The starting design was an 83-residue minibinder against an alanine acetyltransferase from Rhodospirillales.

Target: MLLEGSCACGAVTFTVETPAPYPYCRCYCPDCRKTTGSGGFASWMVANADSLQVTGDDQLAKYHGECPDGHETPGARHFCRKCGSHLWFFDPRWPDDLHPFASAIDTPLPLPPKYVEYNLAHIAPWVPRPEAGPAHELCDGSYTVGMKEWHRRNGLAED

Starting design: GNSARARRRVDDVLDFLKYVGEDETDEEIANFFRFVLKYAKDLKELEGEEKKLFFELLQELLEEVKDNEYLKEYIEEVKKKFQ

Predicted complex (target, then binder):
Amino acid sequence: MLLEGSCACGAVTFTVETPAPYPYCRCYCPDCRKTTGSGGFASWMVANADSLQVTGDDQLAKYHGECPDGHETPGARHFCRKCGSHLWFFDPRWPDDLHPFASAIDTPLPLPPKYVEYNLAHIAPWVPRPEAGPAHELCDGSYTVGMKEWHRRNGLAED
Amino acid sequence: GNSARARRRVDDVLDFLKYVGEDETDEEIANFFRFVLKYAKDLKELEGEEKKLFFELLQELLEEVKDNEYLKEYIEEVKKKFQ
Repeated sequence: MLLEGSCACGAVTFTVETPAPYPYCRCYCPDCRKTTGSGGFASWMVANADSLQVTGDDQLAKYHGECPDGHETPGARHFCRKCGSHLWFFDPRWPDDLHPFASAIDTPLPLPPKYVEYNLAHIAPWVPRPEAGPAHELCDGSYTVGMKEWHRRNGLAED
Repeated sequence: GNSARARRRVDDVLDFLKYVGEDETDEEIANFFRFVLKYAKDLKELEGEEKKLFFELLQELLEEVKDNEYLKEYIEEVKKKFQ
């Protein structure tokens, strides 16, 4: 499925293909909270990195954050240098995968049938803690199941 | 178009080389070498300080992993491509 995305000011627009367009992953780490200016977490999904098409490349900037466990460098969050909108995460250690932030996608996205809520140990005190249940997998730390494997386990992957 | 995409990917290679640490697994490094080989044409077109930095950092990584049996074929292929 082809997704269209953009930054808030319109200086950067992009398209990317995904096997299934569910923004099921919610990361509560300080980097995700701070870089997205969100209500306490970032929502994101997996897409095919080779399908990424960008207009306004010269307006892109990168941020190499460290999560509390000191991992995810050399991966980078890509954002618009004019408005600060964070658009996707890419790590050359997994060069086939792109991780768009759901907040940057303009194509209507369906509600995921199940959420993974992780790094909950870092949840801000003003954010309601999600409750465990059949539609919510909760992790205090990092989430170790890959995004493609999650789609497979939940019957959301095509071919 | 394609030159902008290629430039973005070349920057990703340089970022990995600058930020690679001790925690990367053999498979992660192998994936990175595959990425380097995919963009080898564009990497060979680097000039000036970027070219110097790329080759210095690439050689440092290759020396670090030179005895790694899992990476042996990747190391040989990368060396062939960039000699």

All structures and binding outcomes here were estimated computationally, and none was measured.

Two binder helices lay against the target. On helix 1, Arg5 hydrogen-bonded to the backbone of target Asp50, Arg8 formed a salt bridge with target Asp57, and Asp12 and Asp15 both paired with target Lys62. Further along, Phe16 and Tyr19 rested on target loops around Pro74. On helix 2, Glu28 and Asn31 engaged target Arg93, Phe35 covered target Phe90, Pro92 and Pro95, and Arg34 and Lys38 paired with target Asp96 and Asp50, respectively.

Each step was made on the best design so far, called the template, and compared with it.

## Step 1: D12R/N31L

D12R/N31L was predicted to destabilize the complex greatly and was dropped. Binder Asp12 had paired with target Lys62 and touched Phe90, while binder Asn31 had hydrogen-bonded to the target's Arg93 backbone. The variant could not be placed reliably. Arginine may be repelled by Lys62, and a leucine side chain cannot hydrogen-bond, so either swap could have been responsible.

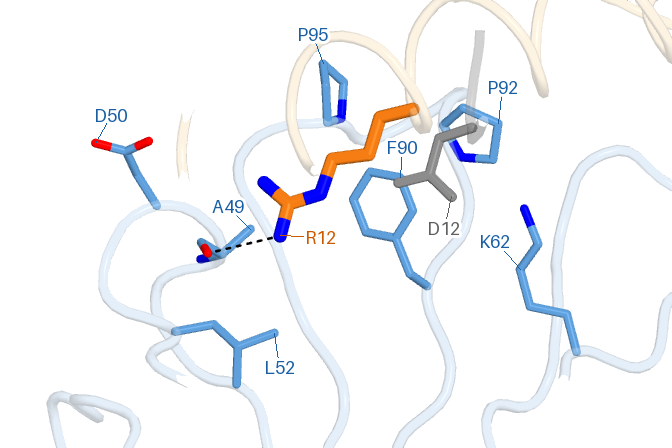
D12R, with the old side chain gray, the new one orange and target residues, including Lys62 and Phe90, blue. Here and below, any dashes link polar atoms that lie close in one sampled model; the text counts only contacts that most of the models share.

## Step 2: R5K/Y19F

By the model, R5K/Y19F was more likely to bind, and it became the template. Binder Lys5 kept the backbone hydrogen bond to target Asp50 and also leaned against that residue. Binder Phe19, lacking tyrosine's hydroxyl, stayed on target His64 and Pro74 and traded Thr73 for Glu72. A closer fit at either end of helix 1 could explain the gain.

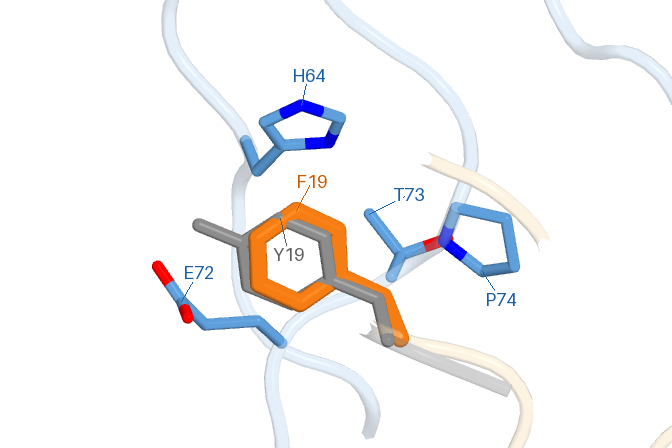
Y19F beside target His64, Glu72, Thr73 and Pro74.

## Step 3: D15I/E24D

D15I/E24D made binding less likely in the model and was not kept. Binder Ile15 still touched target His64 but could not replace aspartate's salt bridge to Lys62. In the binder loop, Glu24 had only grazed target Pro74 and Arg93, and the shorter Asp24 grazed Arg93 alone. The lost charge pair seemed the likelier cause, though it was not isolated.

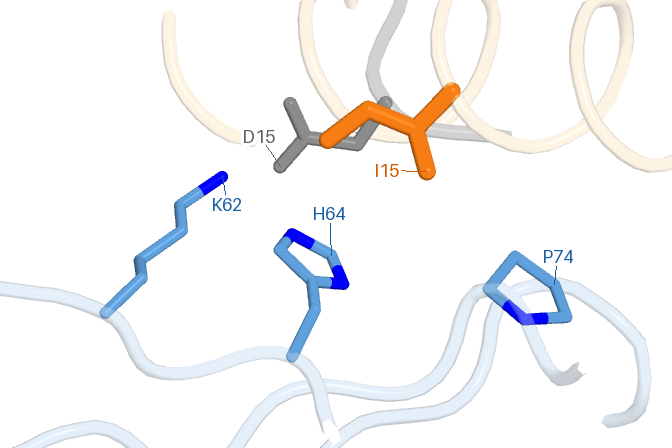
D15I with target Lys62, His64 and Pro74.

## Step 4: F19L/V20A

F19L/V20A was predicted to stabilize the complex, and both swaps were carried forward. Binder Leu19 retained target His64, Glu72 and Pro74 and regained Thr73, suggesting that this site did not need an aromatic ring. In the binder loop, Ala20 gave up valine's faint touch on target Pro74. Binder Lys5 also stopped leaning on target Asp50.

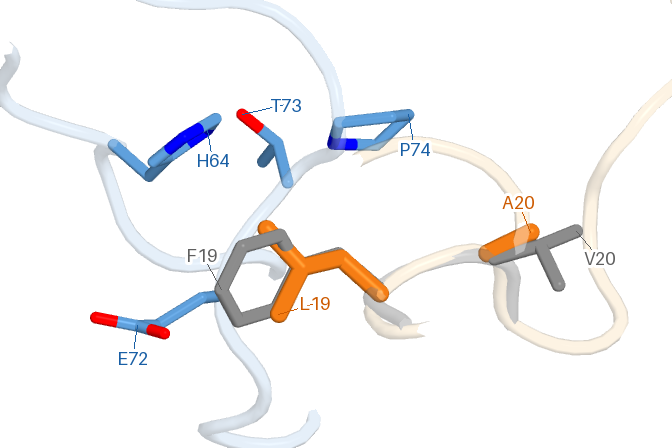
F19L/V20A near target His64, Glu72, Thr73 and Pro74.

## Step 5: E28M/Y39N

With E28M/Y39N, the modelled design was more likely to bind and replaced the template. Binder Met28 lay against target Arg93 and Trp94 as glutamate had, while binder Glu24 took over the salt bridge to Arg93. That division of nonpolar and charged roles may have helped. The other helix 2 swap, which removed Tyr39's marginal contact with target Asp50, could also have contributed.

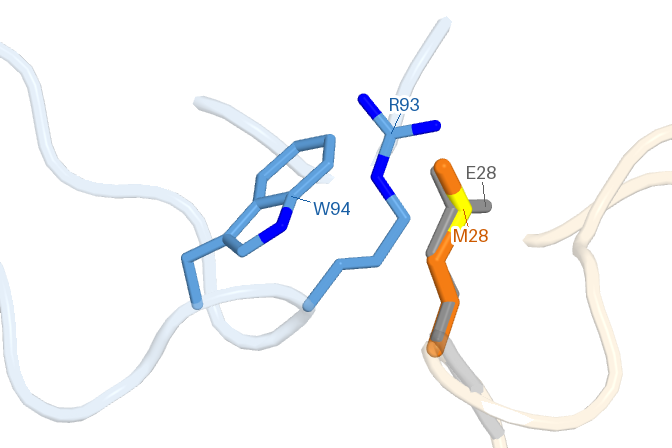
E28M beside target Arg93 and Trp94.

## Step 6: F16Y/N31E

The pair F16Y/N31E was predicted to destabilize the complex and was set aside. Binder Tyr16 kept target Pro92 and Arg93 but lost Pro74. Binder Glu31 gave up the hydrogen bond to target Arg93 and settled on Pro95, where nearby Asp96 may have repelled it. Elsewhere, binder Asp12 lost its bridge to target Lys62, and binder Phe35 lost target Phe90 and Pro92.

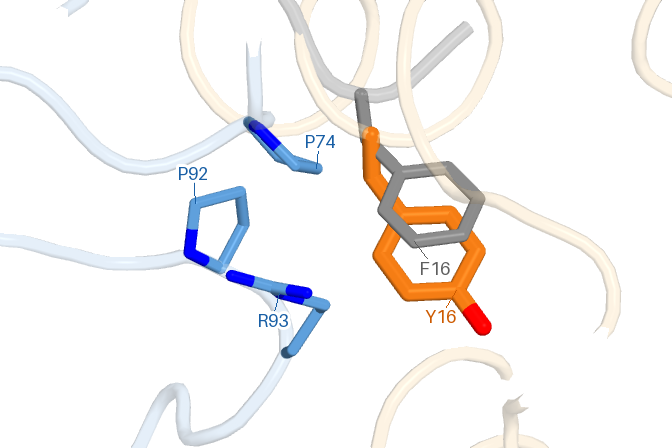
F16Y with target Pro74, Pro92 and Arg93.

## Step 7: F32M

F32M alone left the design less likely to bind, by the model, so the template stood. On binder helix 2, Phe32 had only brushed target Pro92, whereas methionine made fuller contact with it. The contacts did not explain the decline.

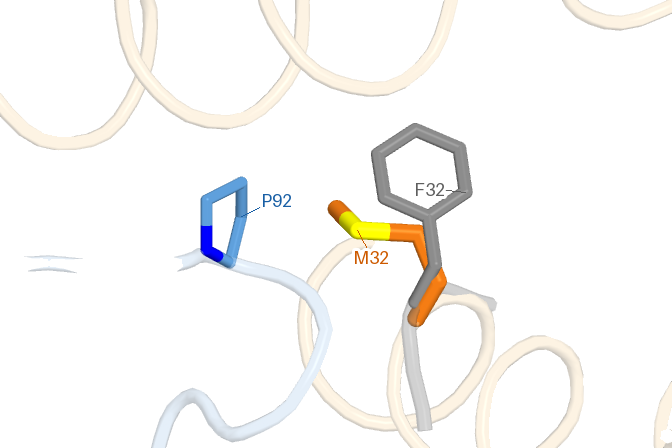
F32M next to target Pro92.

## Step 8: F16W/F35I

A large destabilization was predicted for F16W/F35I, which was discarded. Binder Trp16 reached the same target residues as phenylalanine: Pro74, Pro92 and Arg93. Binder Ile35 held target Pro95 but lost Phe90 and Pro92, and the salt bridge from binder Asp12 to target Lys62 disappeared. Isoleucine may have been too short to span the nonpolar patch, although tryptophan's bulk could also have shifted the binder.

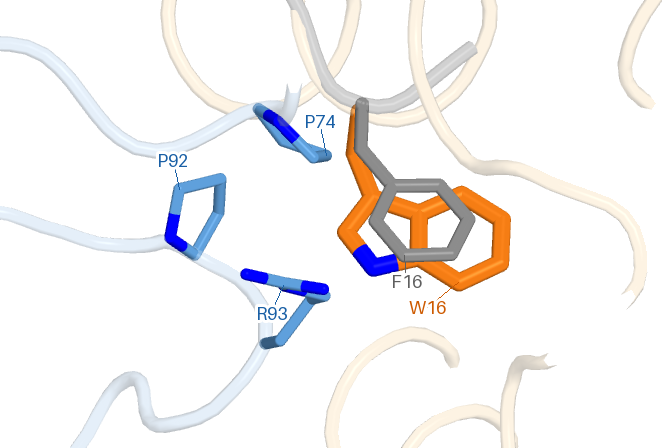
F16W beside target Pro74, Pro92 and Arg93.

## Step 9: N31Y/F35W

N31Y/F35W was far less likely to bind in the model, and neither swap was kept. Binder Tyr31 lost the hydrogen bond to target Arg93 and found no lasting partner. Despite its larger ring system, binder Trp35 retained only target Pro95. Binder Phe16 and Met28 also came away from target Pro74 and Arg93, respectively, suggesting that added bulk on helix 2 disturbed the wider fit.

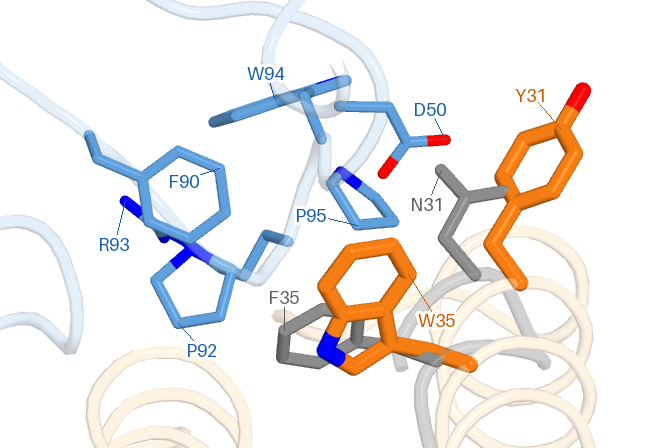
N31Y/F35W with target residues including Phe90, Pro92, Arg93 and Pro95.

## Step 10: A4D/M28F

A4D/M28F was predicted to destabilize the complex, leaving the template unchanged. Binder Ala4, early in helix 1, had sat against target Asp57, and aspartate there brought like charges together. Binder Phe28 kept methionine's contacts with target Arg93 and Trp94. Repulsion was the simpler explanation, but a cost from the rigid ring could not be excluded.

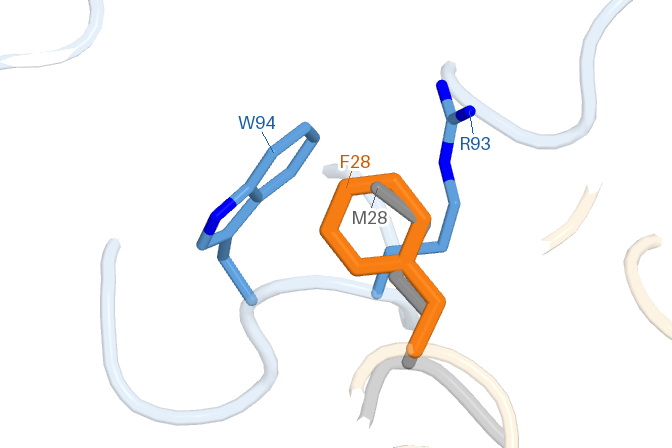
M28F next to target Arg93 and Trp94.

## Step 11: D23L/F35Y

Modelled binding became much less likely with D23L/F35Y, which was dropped. In the binder loop, Asp23 had no persistent target partner, and leucine only skimmed target Cys67 and Asp69. Binder Tyr35 still covered target Phe90, Pro92 and Pro95. The contacts offered no clear cause, although burying a hydroxyl on a nonpolar surface may have been costly.

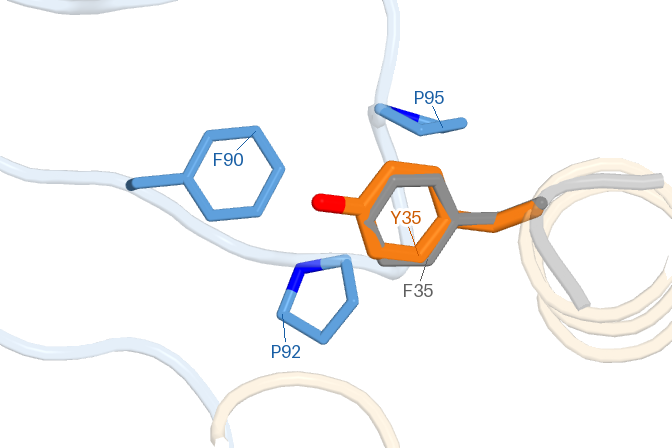
F35Y with target Phe90, Pro92 and Pro95.

## Step 12: F35H

The single swap F35H was predicted to destabilize the complex severely and was rejected. Binder His35 kept target Pro95 but lost Phe90 and Pro92, and binder Asp12 lost its bridge to target Lys62. This isolated the importance of position 35. Together with the isoleucine, tryptophan and tyrosine variants, it suggested that the patch favored both phenylalanine's size and its lack of polarity.

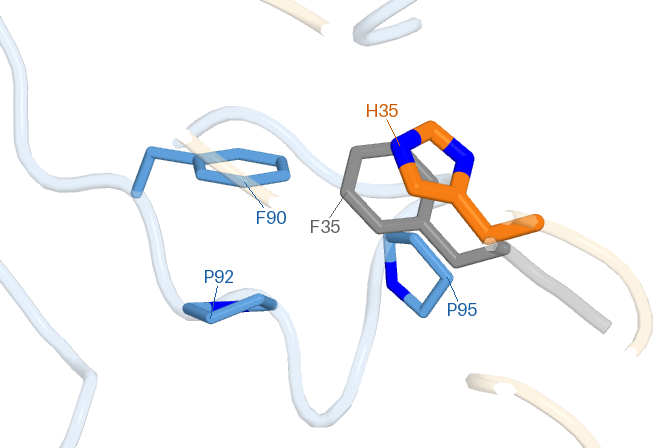
F35H beside target Phe90, Pro92 and Pro95.

## Step 13: R8D

R8D made the design far less likely to bind, by the model, and was not carried forward. Binder Arg8 had lain along target Val54 and paired with Asp57. Aspartate lost both interactions and only grazed target Lys62 and His78. The site appeared to favor a long, positive side chain, though reach and charge changed together.

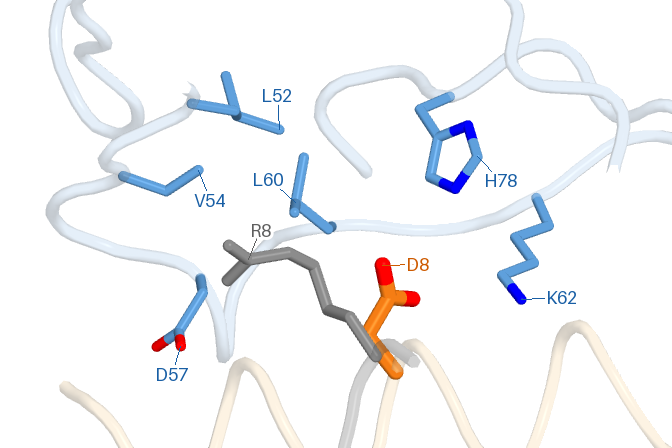
R8D among target residues including Val54, Asp57, Lys62 and His78.

## Step 14: F16K/F35V

For F16K/F35V the prediction was a strongly destabilized complex, and the template stayed. No reliable binding arrangement emerged, so new contacts could not be assigned. Binder Phe16 had covered target Pro74, Pro92 and Arg93, and binder Phe35 the neighboring patch. Exchanging those rings for a charged chain and a small branched one probably removed much of the nonpolar contact.

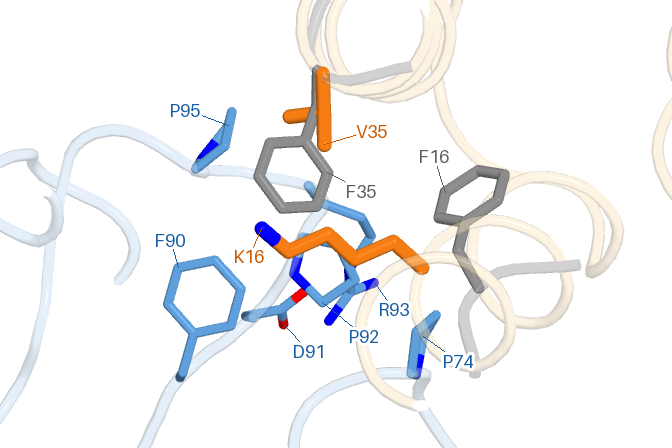
F16K/F35V laid onto the template's pose, near target Pro74, Phe90, Pro92, Arg93 and Pro95.

## Step 15: R8K/F16L

R8K/F16L was much less likely to bind in the model and was discarded. This variant also lacked a trustworthy placement, although it preserved the positive charge and nonpolar character of the two binder positions. Lysine may not have reproduced arginine's hold on target Val54 and Asp57, or leucine the ring's fit against target Pro74, Pro92 and Arg93.

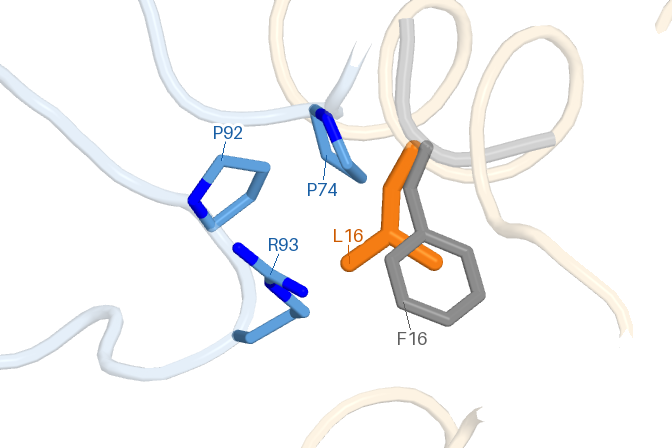
F16L with target Pro74, Pro92 and Arg93.

## Step 16: L14F

L14F was predicted to stabilize the complex and entered the template. Neither leucine nor phenylalanine at this helix 1 position made sustained contact with the target, so the interface did not explain the gain. Better packing within the binder was one possibility.

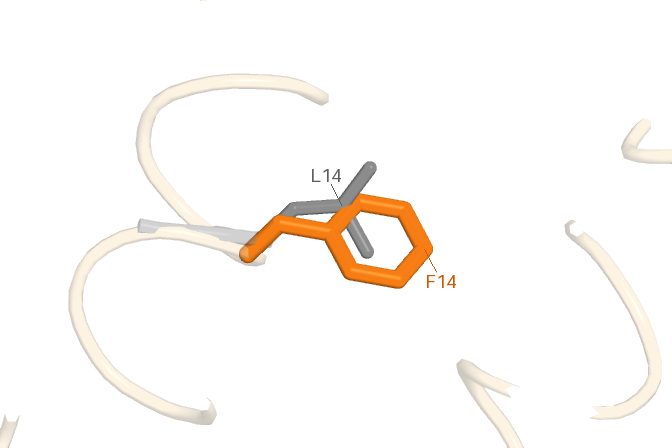
L14F, with no target residue close enough to be drawn.

## Step 17: D11H/E24R

D11H/E24R was predicted to destabilize the complex markedly and was not kept. Binder Glu24 had rested against target Arg93 and formed a salt bridge with it. Arginine did neither, plausibly because like charges repel. On helix 1, His11 lost aspartate's light touch on target Lys62, and binder Phe35 also slipped off target Phe90 and Pro92. The effects of the two swaps could not be separated.

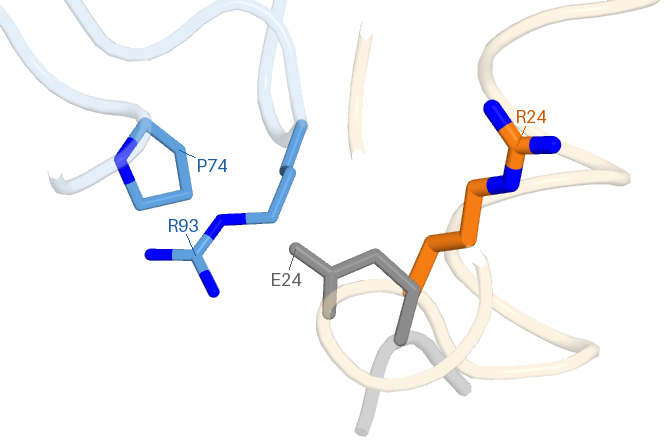
E24R near target Pro74 and Arg93.

## The final design and what the target favored

The best design came from step 16 and carried R5K/L14F/Y19L/V20A/E28M/Y39N relative to the start. By the model, it was far more likely to bind than the starting design, and its interface was predicted with confidence.

Final design: GNSAKARRRVDDVFDFLKLAGEDETDEMIANFFRFVLKNAKDLKELEGEEKKLFFELLQELLEEVKDNEYLKEYIEEVKKKFQ

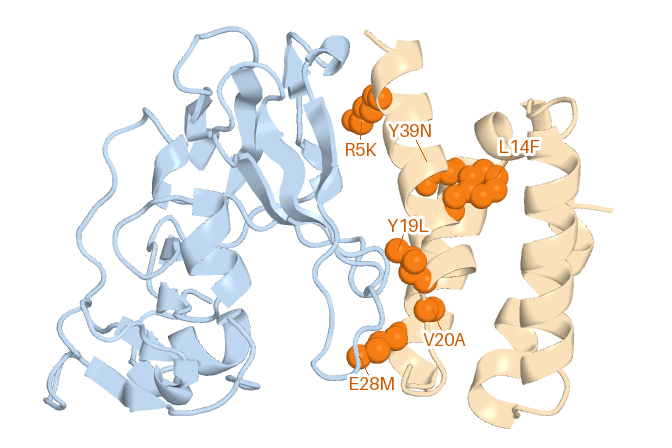
The whole final complex, with the target pale blue, the binder pale orange and side chains that differ from the start as orange spheres.

The predictions favored a nonpolar center bordered by complementary charges. Single swaps gave the clearest support to binder Phe35, over target Phe90, Pro92 and Pro95, and to binder Arg8, reaching target Val54 and Asp57. They also favored phenylalanine at binder positions 14 and 32, for reasons the contacts did not reveal.

Paired swaps gave less direct support to binder Phe16 against target Pro92 and Arg93, leucine at 19 against target His64 and Pro74, and methionine at 28 beside target Trp94. They likewise favored binder aspartates at 12 and 15 facing target Lys62, with binder Glu24 and Asn31 engaging the side chain and backbone of target Arg93.

The predictions argued against changing the size or polarity of Phe35, removing established salt bridges without a replacement, and placing negative charge near target Asp57 or Asp96 or positive charge near target Lys62 or Arg93.